# Shaping a nanobody against the toxin RelE

The target is RelE, an addiction module toxin from the Bacteroidota/Chlorobiota group. The site is the face of one helix, together with the nearby N-terminal strand and the start of the helix that follows that strand.

Target sequence: MAKRVIWSHQAHINRKEILQYWNERNKSNQYSRKLNELIKNAVIQISIFPKIGIPTDFEDVRCKTLKDYRIFYKEESDTISILSIWDCRKNPDEIKKIL

Starting nanobody: QVQLQESGGGLVQPGGSLRLSCAASGDISSILAMGWYRQAPGHQRELVAVKFKAFPSEYTESVKGRFTISRDNARKMVYLQMNSLKPEDTAVYYCNAIMDDPDDERLGRDQYWGQGTQVTVSS

A model of the two together, with the target as the first chain:
Amino acid sequence: MAKRVIWSHQAHINRKEILQYWNERNKSNQYSRKLNELIKNAVIQISIFPKIGIPTDFEDVRCKTLKDYRIFYKEESDTISILSIWDCRKNPDEIKKIL
Amino acid sequence: QVQLQESGGGLVQPGGSLRLSCAASGDISSILAMGWYRQAPGHQRELVAVKFKAFPSEYTESVKGRFTISRDNARKMVYLQMNSLKPEDTAVYYCNAIMDDPDDERLGRDQYWGQGTQVTVSS
């Protein structure tokens, strides 16, 4: 069965900023709406298949790739915690400014 | 809210085929994933197949190549085509739906289940 999903505060911020970036870049919400649907589907996939992501150096933290993004999550007994969504194309220094 | 109603279960010989149907009513446009689970006596309910809105369908290993999940949005139906049936496939089969909530952090919590349909594979 699918596990309950919990979004961290950081992951909420990451998702909003990603969608806003594409809205501004494209002058349209067409892509960001599709991307948001993909993110939600990926989170549901993780909730059904918690081992689908690649293990990381952090205990119980896994990473699933979606397009140019990486979704970091932690599996607990009855929950999946979405920890962050990383843009693989962004400069790490720019990400630190908003973290 | 979604209501789910299964049909198409029955008794079949090994090697036979069945097609399970799940009729969905209510707000089906908000469904992110639909799936089939099964429960044999003395066992926990296990995933059989899941169809995602945005990704390819996934199957448990024991049914790959034999079962196919599909969705007919016009008829508000989800199907499970079950071929090459084995006695091990004997179980109650349940339809499941996972709903989107665009304004809520409850993703994955709103799950809906049908009442189940019995599949018996026996010579």

Residues are numbered sequentially along each chain, without an antibody numbering scheme. Every structure and binding effect here is a computer prediction, presumably a sensible guess, and none has been measured. Each mutant is built on and compared with the parent sequence, the best design up to that point. Mutations are always in the nanobody.

## 1. What does K53→F + F55→W + D100→Q do?

In CDR2, K53 forms a salt bridge with target E37, and F55 rests on target N41, A42 and L66. In CDR3, D100 pairs with target K40.

Predicted affinity falls sharply, and the model cannot place the nanobody reliably. Lost charge pairs or tryptophan's bulk could be responsible, but this mutant cannot separate them.

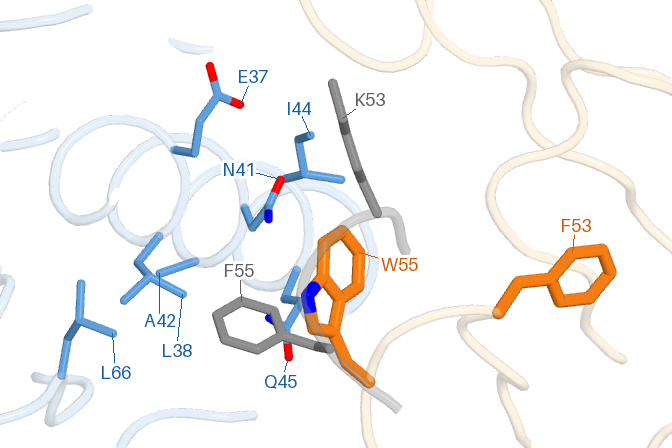
F55→W and K53→F near target E37, N41, A42 and L66, with old side chains gray, new ones orange and target residues blue. Throughout, dashed lines are the polar contacts of just the one model drawn; a bond that most other predictions lack is treated as absent in the text.

## 2. How does F52→W + L107→V + Q111→L fare?

F52 in CDR2 covers target I44, Q45, I48 and F49. In CDR3, L107 touches target K40, V43 and I44, while Q111 hydrogen bonds to the backbone of target A2.

Predicted binding is greatly reduced, with no trustworthy complex to inspect. Tryptophan may crowd the helix, valine may fall short of it, and leucine lacks glutamine's hydrogen-bonding group.

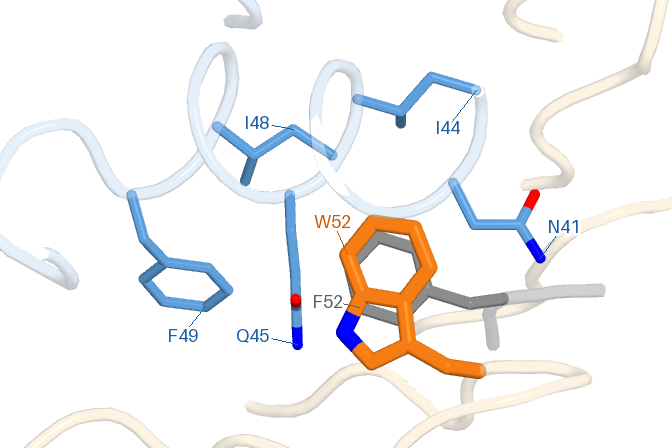
F52→W beside target I44, Q45, I48 and F49.

## 3. What about F55→L + L107→F?

This exchange shrinks the side chain lying over target N41, A42 and L66, and enlarges the one over target K40, V43 and I44.

Predicted binding is improved, and this mutant becomes the parent sequence. L55 trades target L66 for Q45, F107 keeps the same partners, and nanobody E58 gains a hydrogen bond to target Q45. The pair may let both loops settle better against the helix, though neither mutation can take the credit alone.

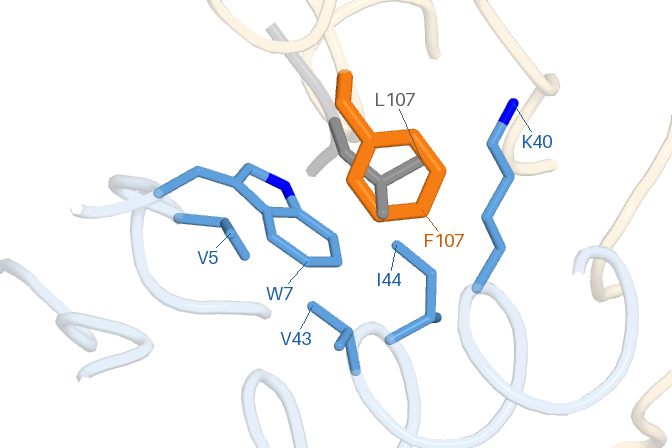
L107→F among target V5, W7, K40, V43 and I44.

## 4. What comes of A54→L + R109→Q?

A54 in CDR2 touches target L38 and N41, bonding to N41 through the backbone. R109 in CDR3 lies against target R4, another positive charge.

Predicted binding is essentially unchanged, so the parent stays. L54 keeps the backbone bond and also reaches target E37, while Q109 touches R4 without the repulsion. These apparent gains bring no net benefit.

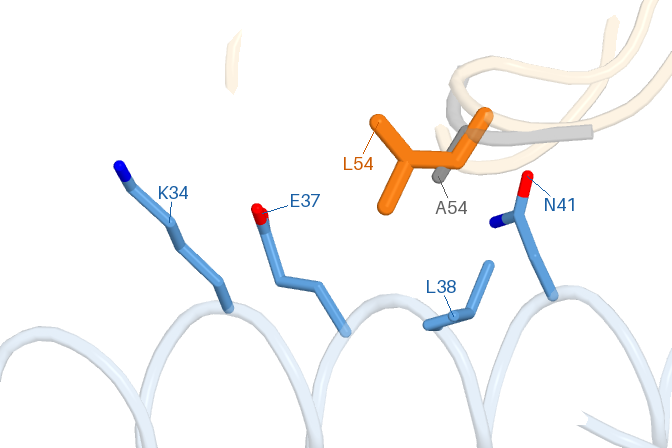
A54→L near target K34, E37, L38 and N41.

## 5. What happens with P102→L?

P102 in CDR3 only grazes target K40.

Predicted affinity falls. L102 does make contact with target K40 and V43, but the salt bridge to target R15 shifts from nanobody D104 to D103. The loop seems to rearrange around the leucine, at a cost the extra contact does not repay.

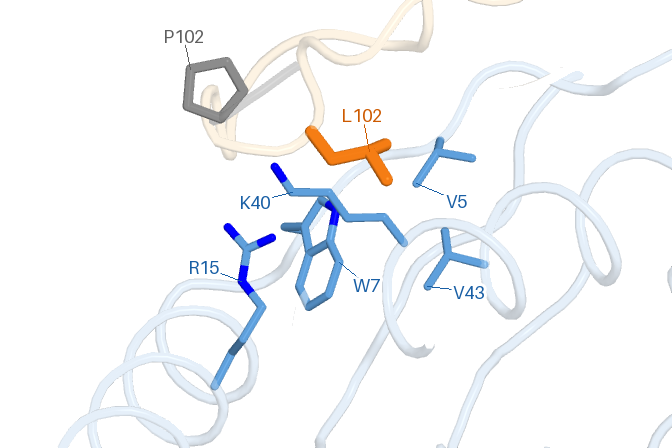
P102→L near target R15, K40 and V43, with the old binder laid onto the new pose.

## 6. How does I98→E play out?

I98, near the base of CDR3, sits against target I44.

The mutation reduces predicted binding. E98 still touches I44, while nanobody F52 loses target I48. The likely problem is a carboxylate pressed against a hydrophobic side chain, where it gives up water without gaining a charged partner.

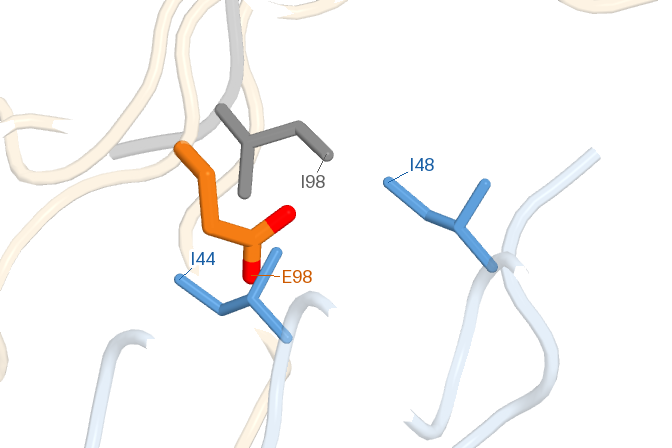
I98→E beside target I44 and I48.

## 7. What does D104→A + Q111→E change?

D104 in CDR3 touches target W7, hydrogen bonds to H12 and forms a salt bridge with R15. Q111 now only brushes target A2.

Predicted affinity drops. A104 makes just glancing contact with H12 and R15, and E111 remains marginal. Losing the aspartate's polar bonds is the likelier cause, though the new charge at 111 may contribute.

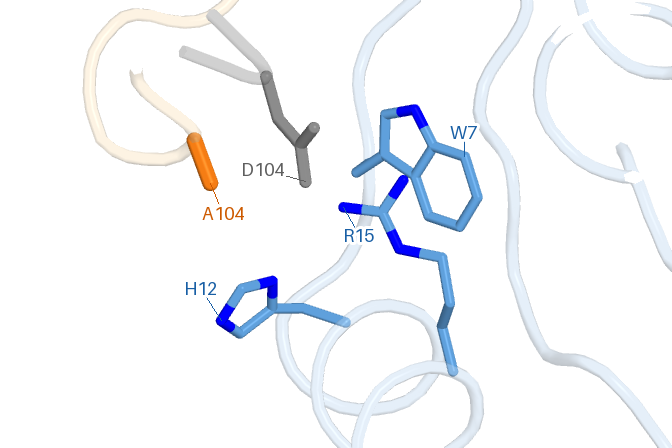
D104→A near target W7, H12 and R15.

## 8. Where does K53→Y + E58→F lead?

Both mutations replace CDR2 charges with rings. K53 pairs with target E37, while E58 hydrogen bonds to target Q45 and touches F49.

Here predicted binding is reduced. Y53 keeps the backbone bond to target N41 and F58 stays on F49, but the salt bridge and the Q45 bond disappear. Nanobody F107 also slips off target K40 and V43. The rings apparently cannot replace those polar pairings.

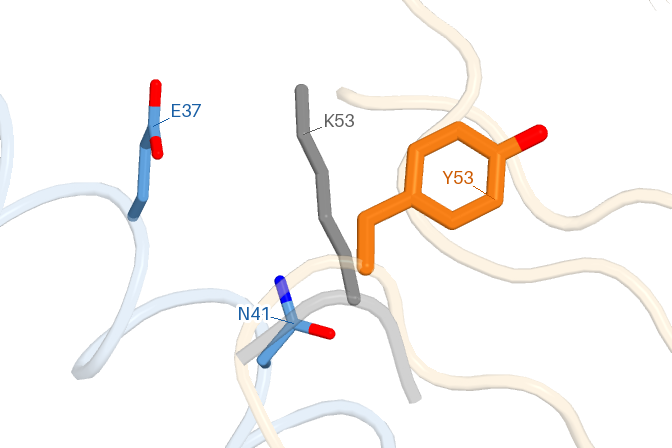
K53→Y beside target E37 and N41.

## 9. What is the effect of F52→N?

In the parent sequence, F52 lies across target I44, Q45 and I48.

Predicted affinity falls steeply, and no dependable binding arrangement emerges. A small polar amide probably cannot cover the two isoleucines as the ring does. Since this is a single mutation, it points directly to F52 as an anchor.

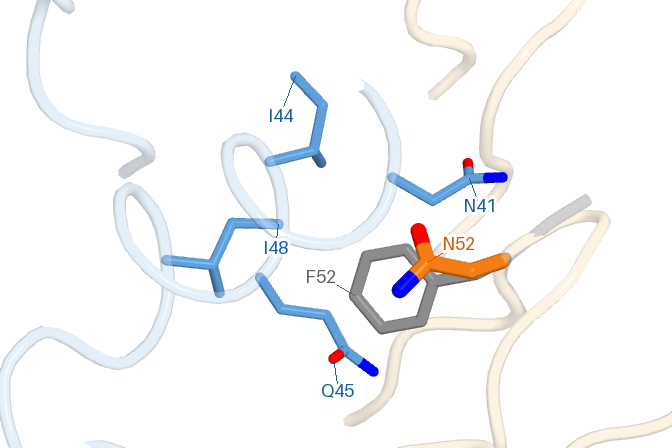
F52→N near target N41, I44, Q45 and I48.

## 10. How about L55→H + D100→E?

L55 rests on target N41, A42 and Q45, and D100 holds its salt bridge with target K40.

The result is a large reduction in predicted binding, with the nanobody's position left uncertain. Histidine may be too polar for this spot, or the longer acid may be misaligned, and the two effects are entangled here.

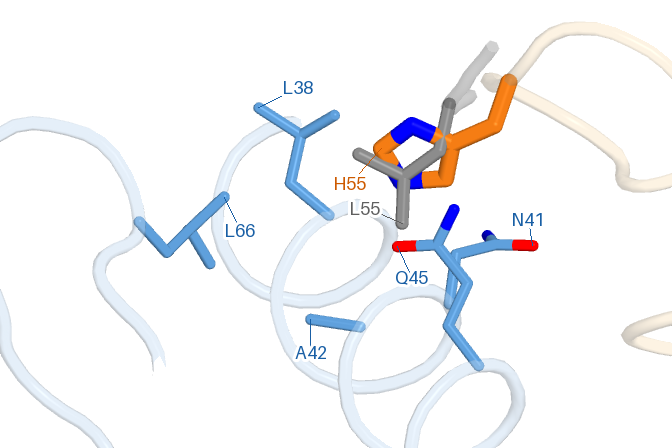
L55→H near target N41, A42 and Q45.

## 11. What follows from L32→N + D100→E + R109→Q?

L32 in CDR1 skims target K40, N41 and I44. D100 pairs with target K40, and R109 sits by target R4.

Predicted affinity holds about level, and the parent is retained. N32 hydrogen bonds to target E37, E100 to W7 and Q109 to S47, but the salt bridges to target K40 and R15 are lost. Gains and losses seem to cancel. Glutamate at 100 is tolerated here, which casts suspicion on histidine in the previous mutant.

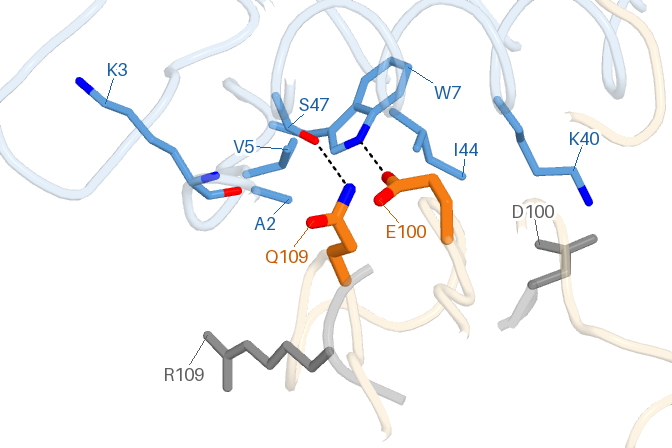
R109→Q and D100→E near target V5, W7, K40, I44 and S47.

## 12. What does L32→E + V50→L bring?

L32 has only light contact with target K40, N41 and I44, while V50 in CDR2 touches target F49.

Predicted binding is strongly reduced. E32 forms a salt bridge with K40 and a hydrogen bond to N41, although it lies near negatively charged target E37. L50 meets target I48, while nanobody F52 loses I48 and F107 loses I44. Either charge repulsion or displacement of the rings could explain the drop.

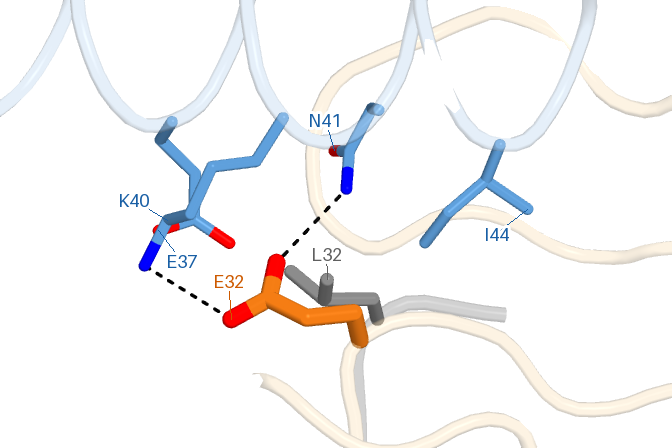
L32→E among target E37, K40, N41 and I44.

## 13. What if the mutation is E58→L?

E58 hydrogen bonds to target Q45 and leans against F49.

Predicted affinity falls a long way. L58 touches both residues but cannot form the hydrogen bond, and nanobody F52 again loses target I48. Together with the phenylalanine in mutant 8, this suggests that position 58 needs a polar tip for Q45.

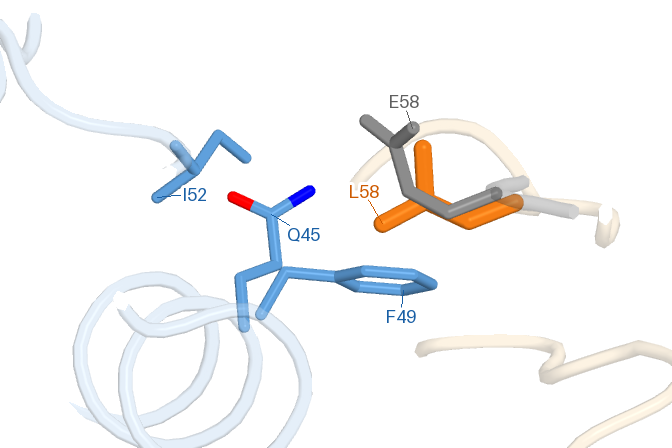
E58→L beside target Q45 and F49.

## 14. How does D100→G + F107→Y turn out?

D100 pairs with target K40, and F107 covers target K40, V43 and I44.

Predicted binding is much reduced, and the model settles on no convincing complex. Glycine removes a side chain and may loosen CDR3, while tyrosine may push a hydroxyl into a hydrophobic spot. Either could be at fault.

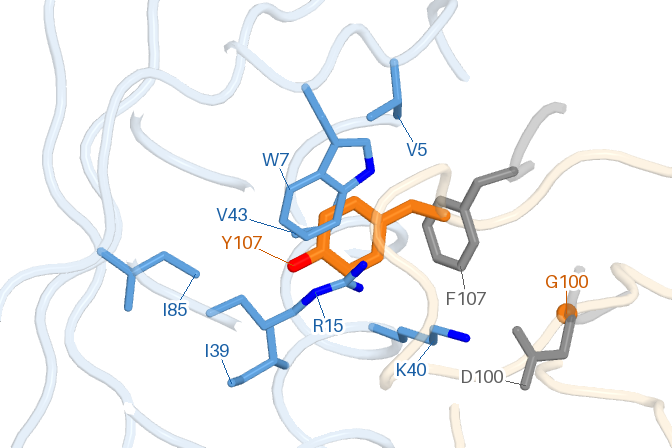
F107→Y and D100→G near target W7, K40 and V43, with the variant laid onto the earlier design's pose.

## 15. What does L32→E do alone?

The parent's L32 still sits at the fringe of target K40, N41 and I44.

Predicted affinity rises, making this the new parent sequence. E32 forms a salt bridge with K40, hydrogen bonds to N41 and touches I44. These gains seem to outweigh its closeness to target E37 and the loss of nanobody D104's bridge to target R15. The comparison also implicates V50→L in the drop seen with mutant 12.

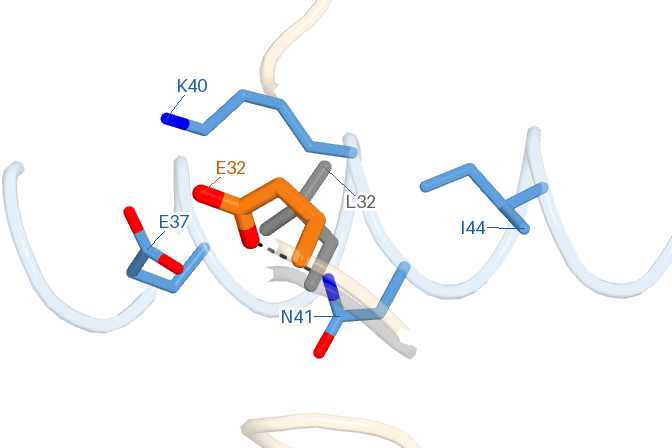
L32→E on its own, near target E37, K40, N41 and I44.

## 16. What happens with D100→I + P102→D + R109→L?

All three lie in CDR3. D100 pairs with target K40, P102 has no consistent partner, and R109 now touches target I44.

Predicted binding is improved, and all three mutations are carried forward. I100 lies against K40 and I44, while D102 takes over the K40 salt bridge and hydrogen bonds to target N36. L109 spans target V5 and I44, and nanobody F107 gains contact with target W7 and R15, including a backbone bond to W7.

Moving the acid along the loop plausibly preserves the charge pair while freeing position 100 to cover hydrophobic surface. The individual contributions remain unknown.

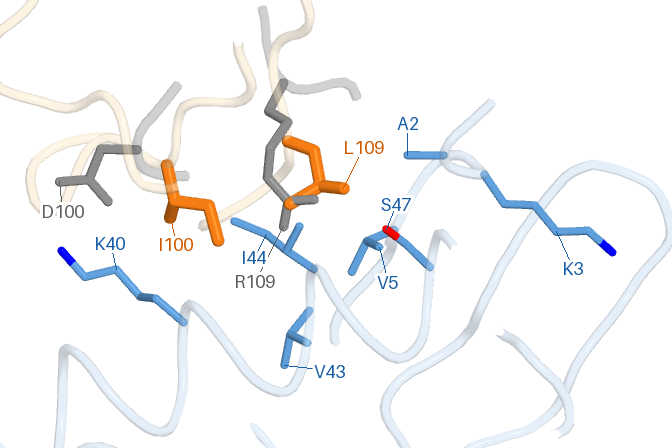
R109→L and D100→I near target V5, K40, V43 and I44.

## 17. What is the result of A33→I?

A33 in CDR1 touches target I44.

Predicted affinity drops sharply. I33 touches the same residue and no contact is lost, so the contacts do not explain the result. Crowding is one possibility, since several nanobody side chains already converge on I44.

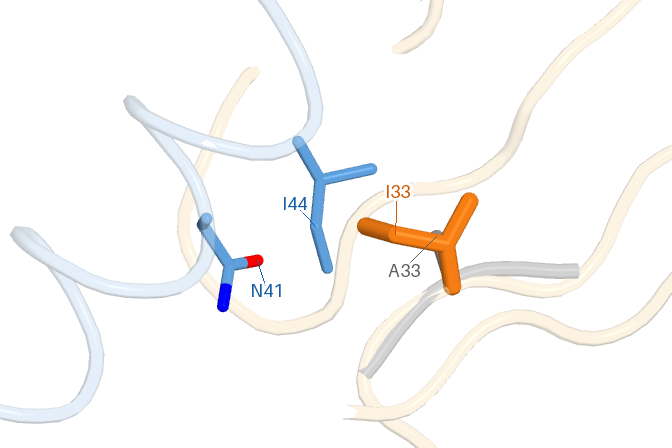
A33→I beside target N41 and I44.

## 18. How does G108→L + L109→Y compare?

In CDR3, G108 lightly brushes target V5, and L109 bridges target V5 and I44.

This pair reduces predicted binding. L108 finds no stable partner, Y109 keeps V5 but loses I44, and the backbone bond between nanobody F107 and target W7 disappears. The loop may need glycine's flexibility, leucine's fit at 109, or both.

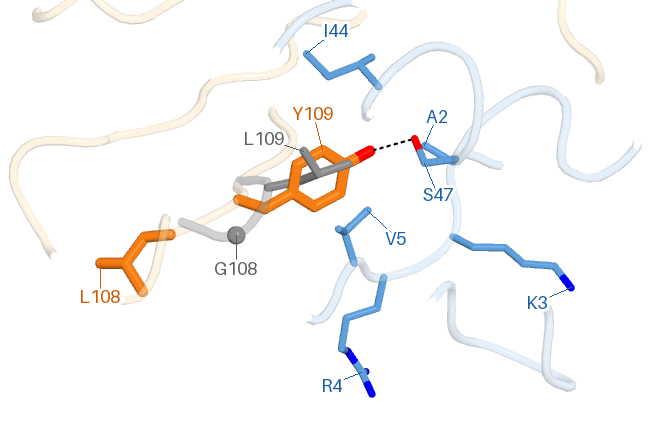
L109→Y and G108→L near target R4, V5 and I44.

## 19. What comes of V50→I + A54→M?

V50 now touches target I48. A54 touches target E37 and keeps its backbone bond to N41.

Predicted binding is about unchanged, so the parent stays. I50 makes only faint contact with I48, while M54 reaches target K34 and L38 as well. As with leucine in mutant 4, a longer side chain at 54 adds contact without evident benefit.

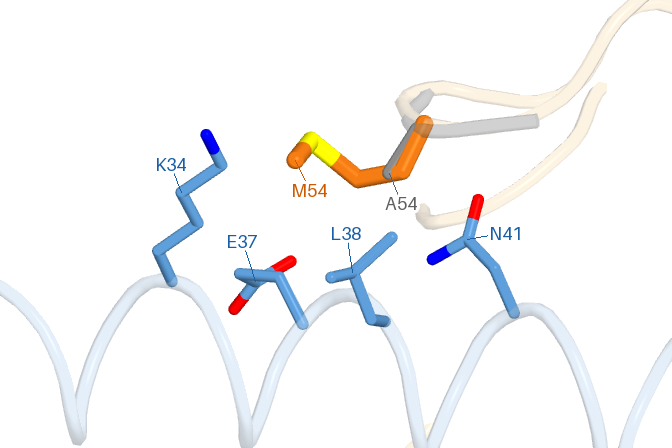
A54→M near target K34, E37, L38 and N41.

## What this target wants from a binder

The best design overall is mutant 16, which carries L32→E + F55→L + D100→I + P102→D + L107→F + R109→L. Its predicted binding is greatly improved over the start, and its interface is modelled with confidence.

Final nanobody: QVQLQESGGGLVQPGGSLRLSCAASGDISSIEAMGWYRQAPGHQRELVAVKFKALPSEYTESVKGRFTISRDNARKMVYLQMNSLKPEDTAVYYCNAIMIDDDDERFGLDQYWGQGTQVTVSS

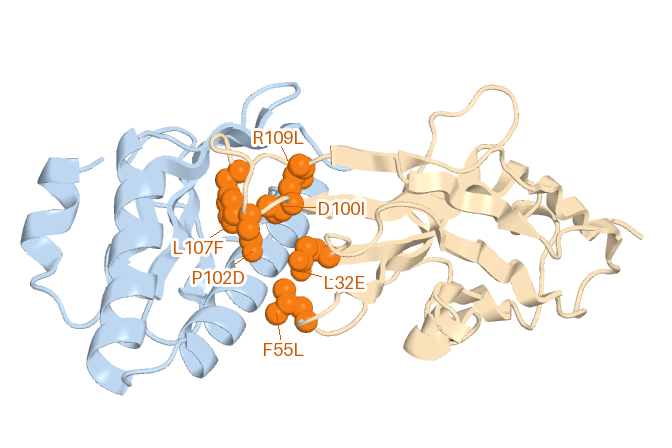
The whole final complex, with the target pale blue, the binder pale orange and side chains that differ from the start as orange spheres.

The predictions favor hydrophobic cover around target I44, supplied by nanobody F52, I98, I100 and L109, with a small alanine at 33. Nanobody L55 lies along the same helix, V50 meets target I48, and F107 reaches target W7 and R15.

Around that core, they favor well-placed polar partners. Acids at nanobody positions 32 and 102 pair with target K40, K53 pairs with target E37, and E58 hydrogen bonds to target Q45. The backbone at 53 and 54 holds target N41, and the side chain at 54 appears free to vary.

They disfavor a small polar residue at 52, an acid at 98, a hydrophobic residue at 58, isoleucine at 33 and leucine at 102 or, probably, 50. Extra contact alone is a poor guide: the favored designs cover the target's hydrophobic patch closely and give the polar residues around it matching partners.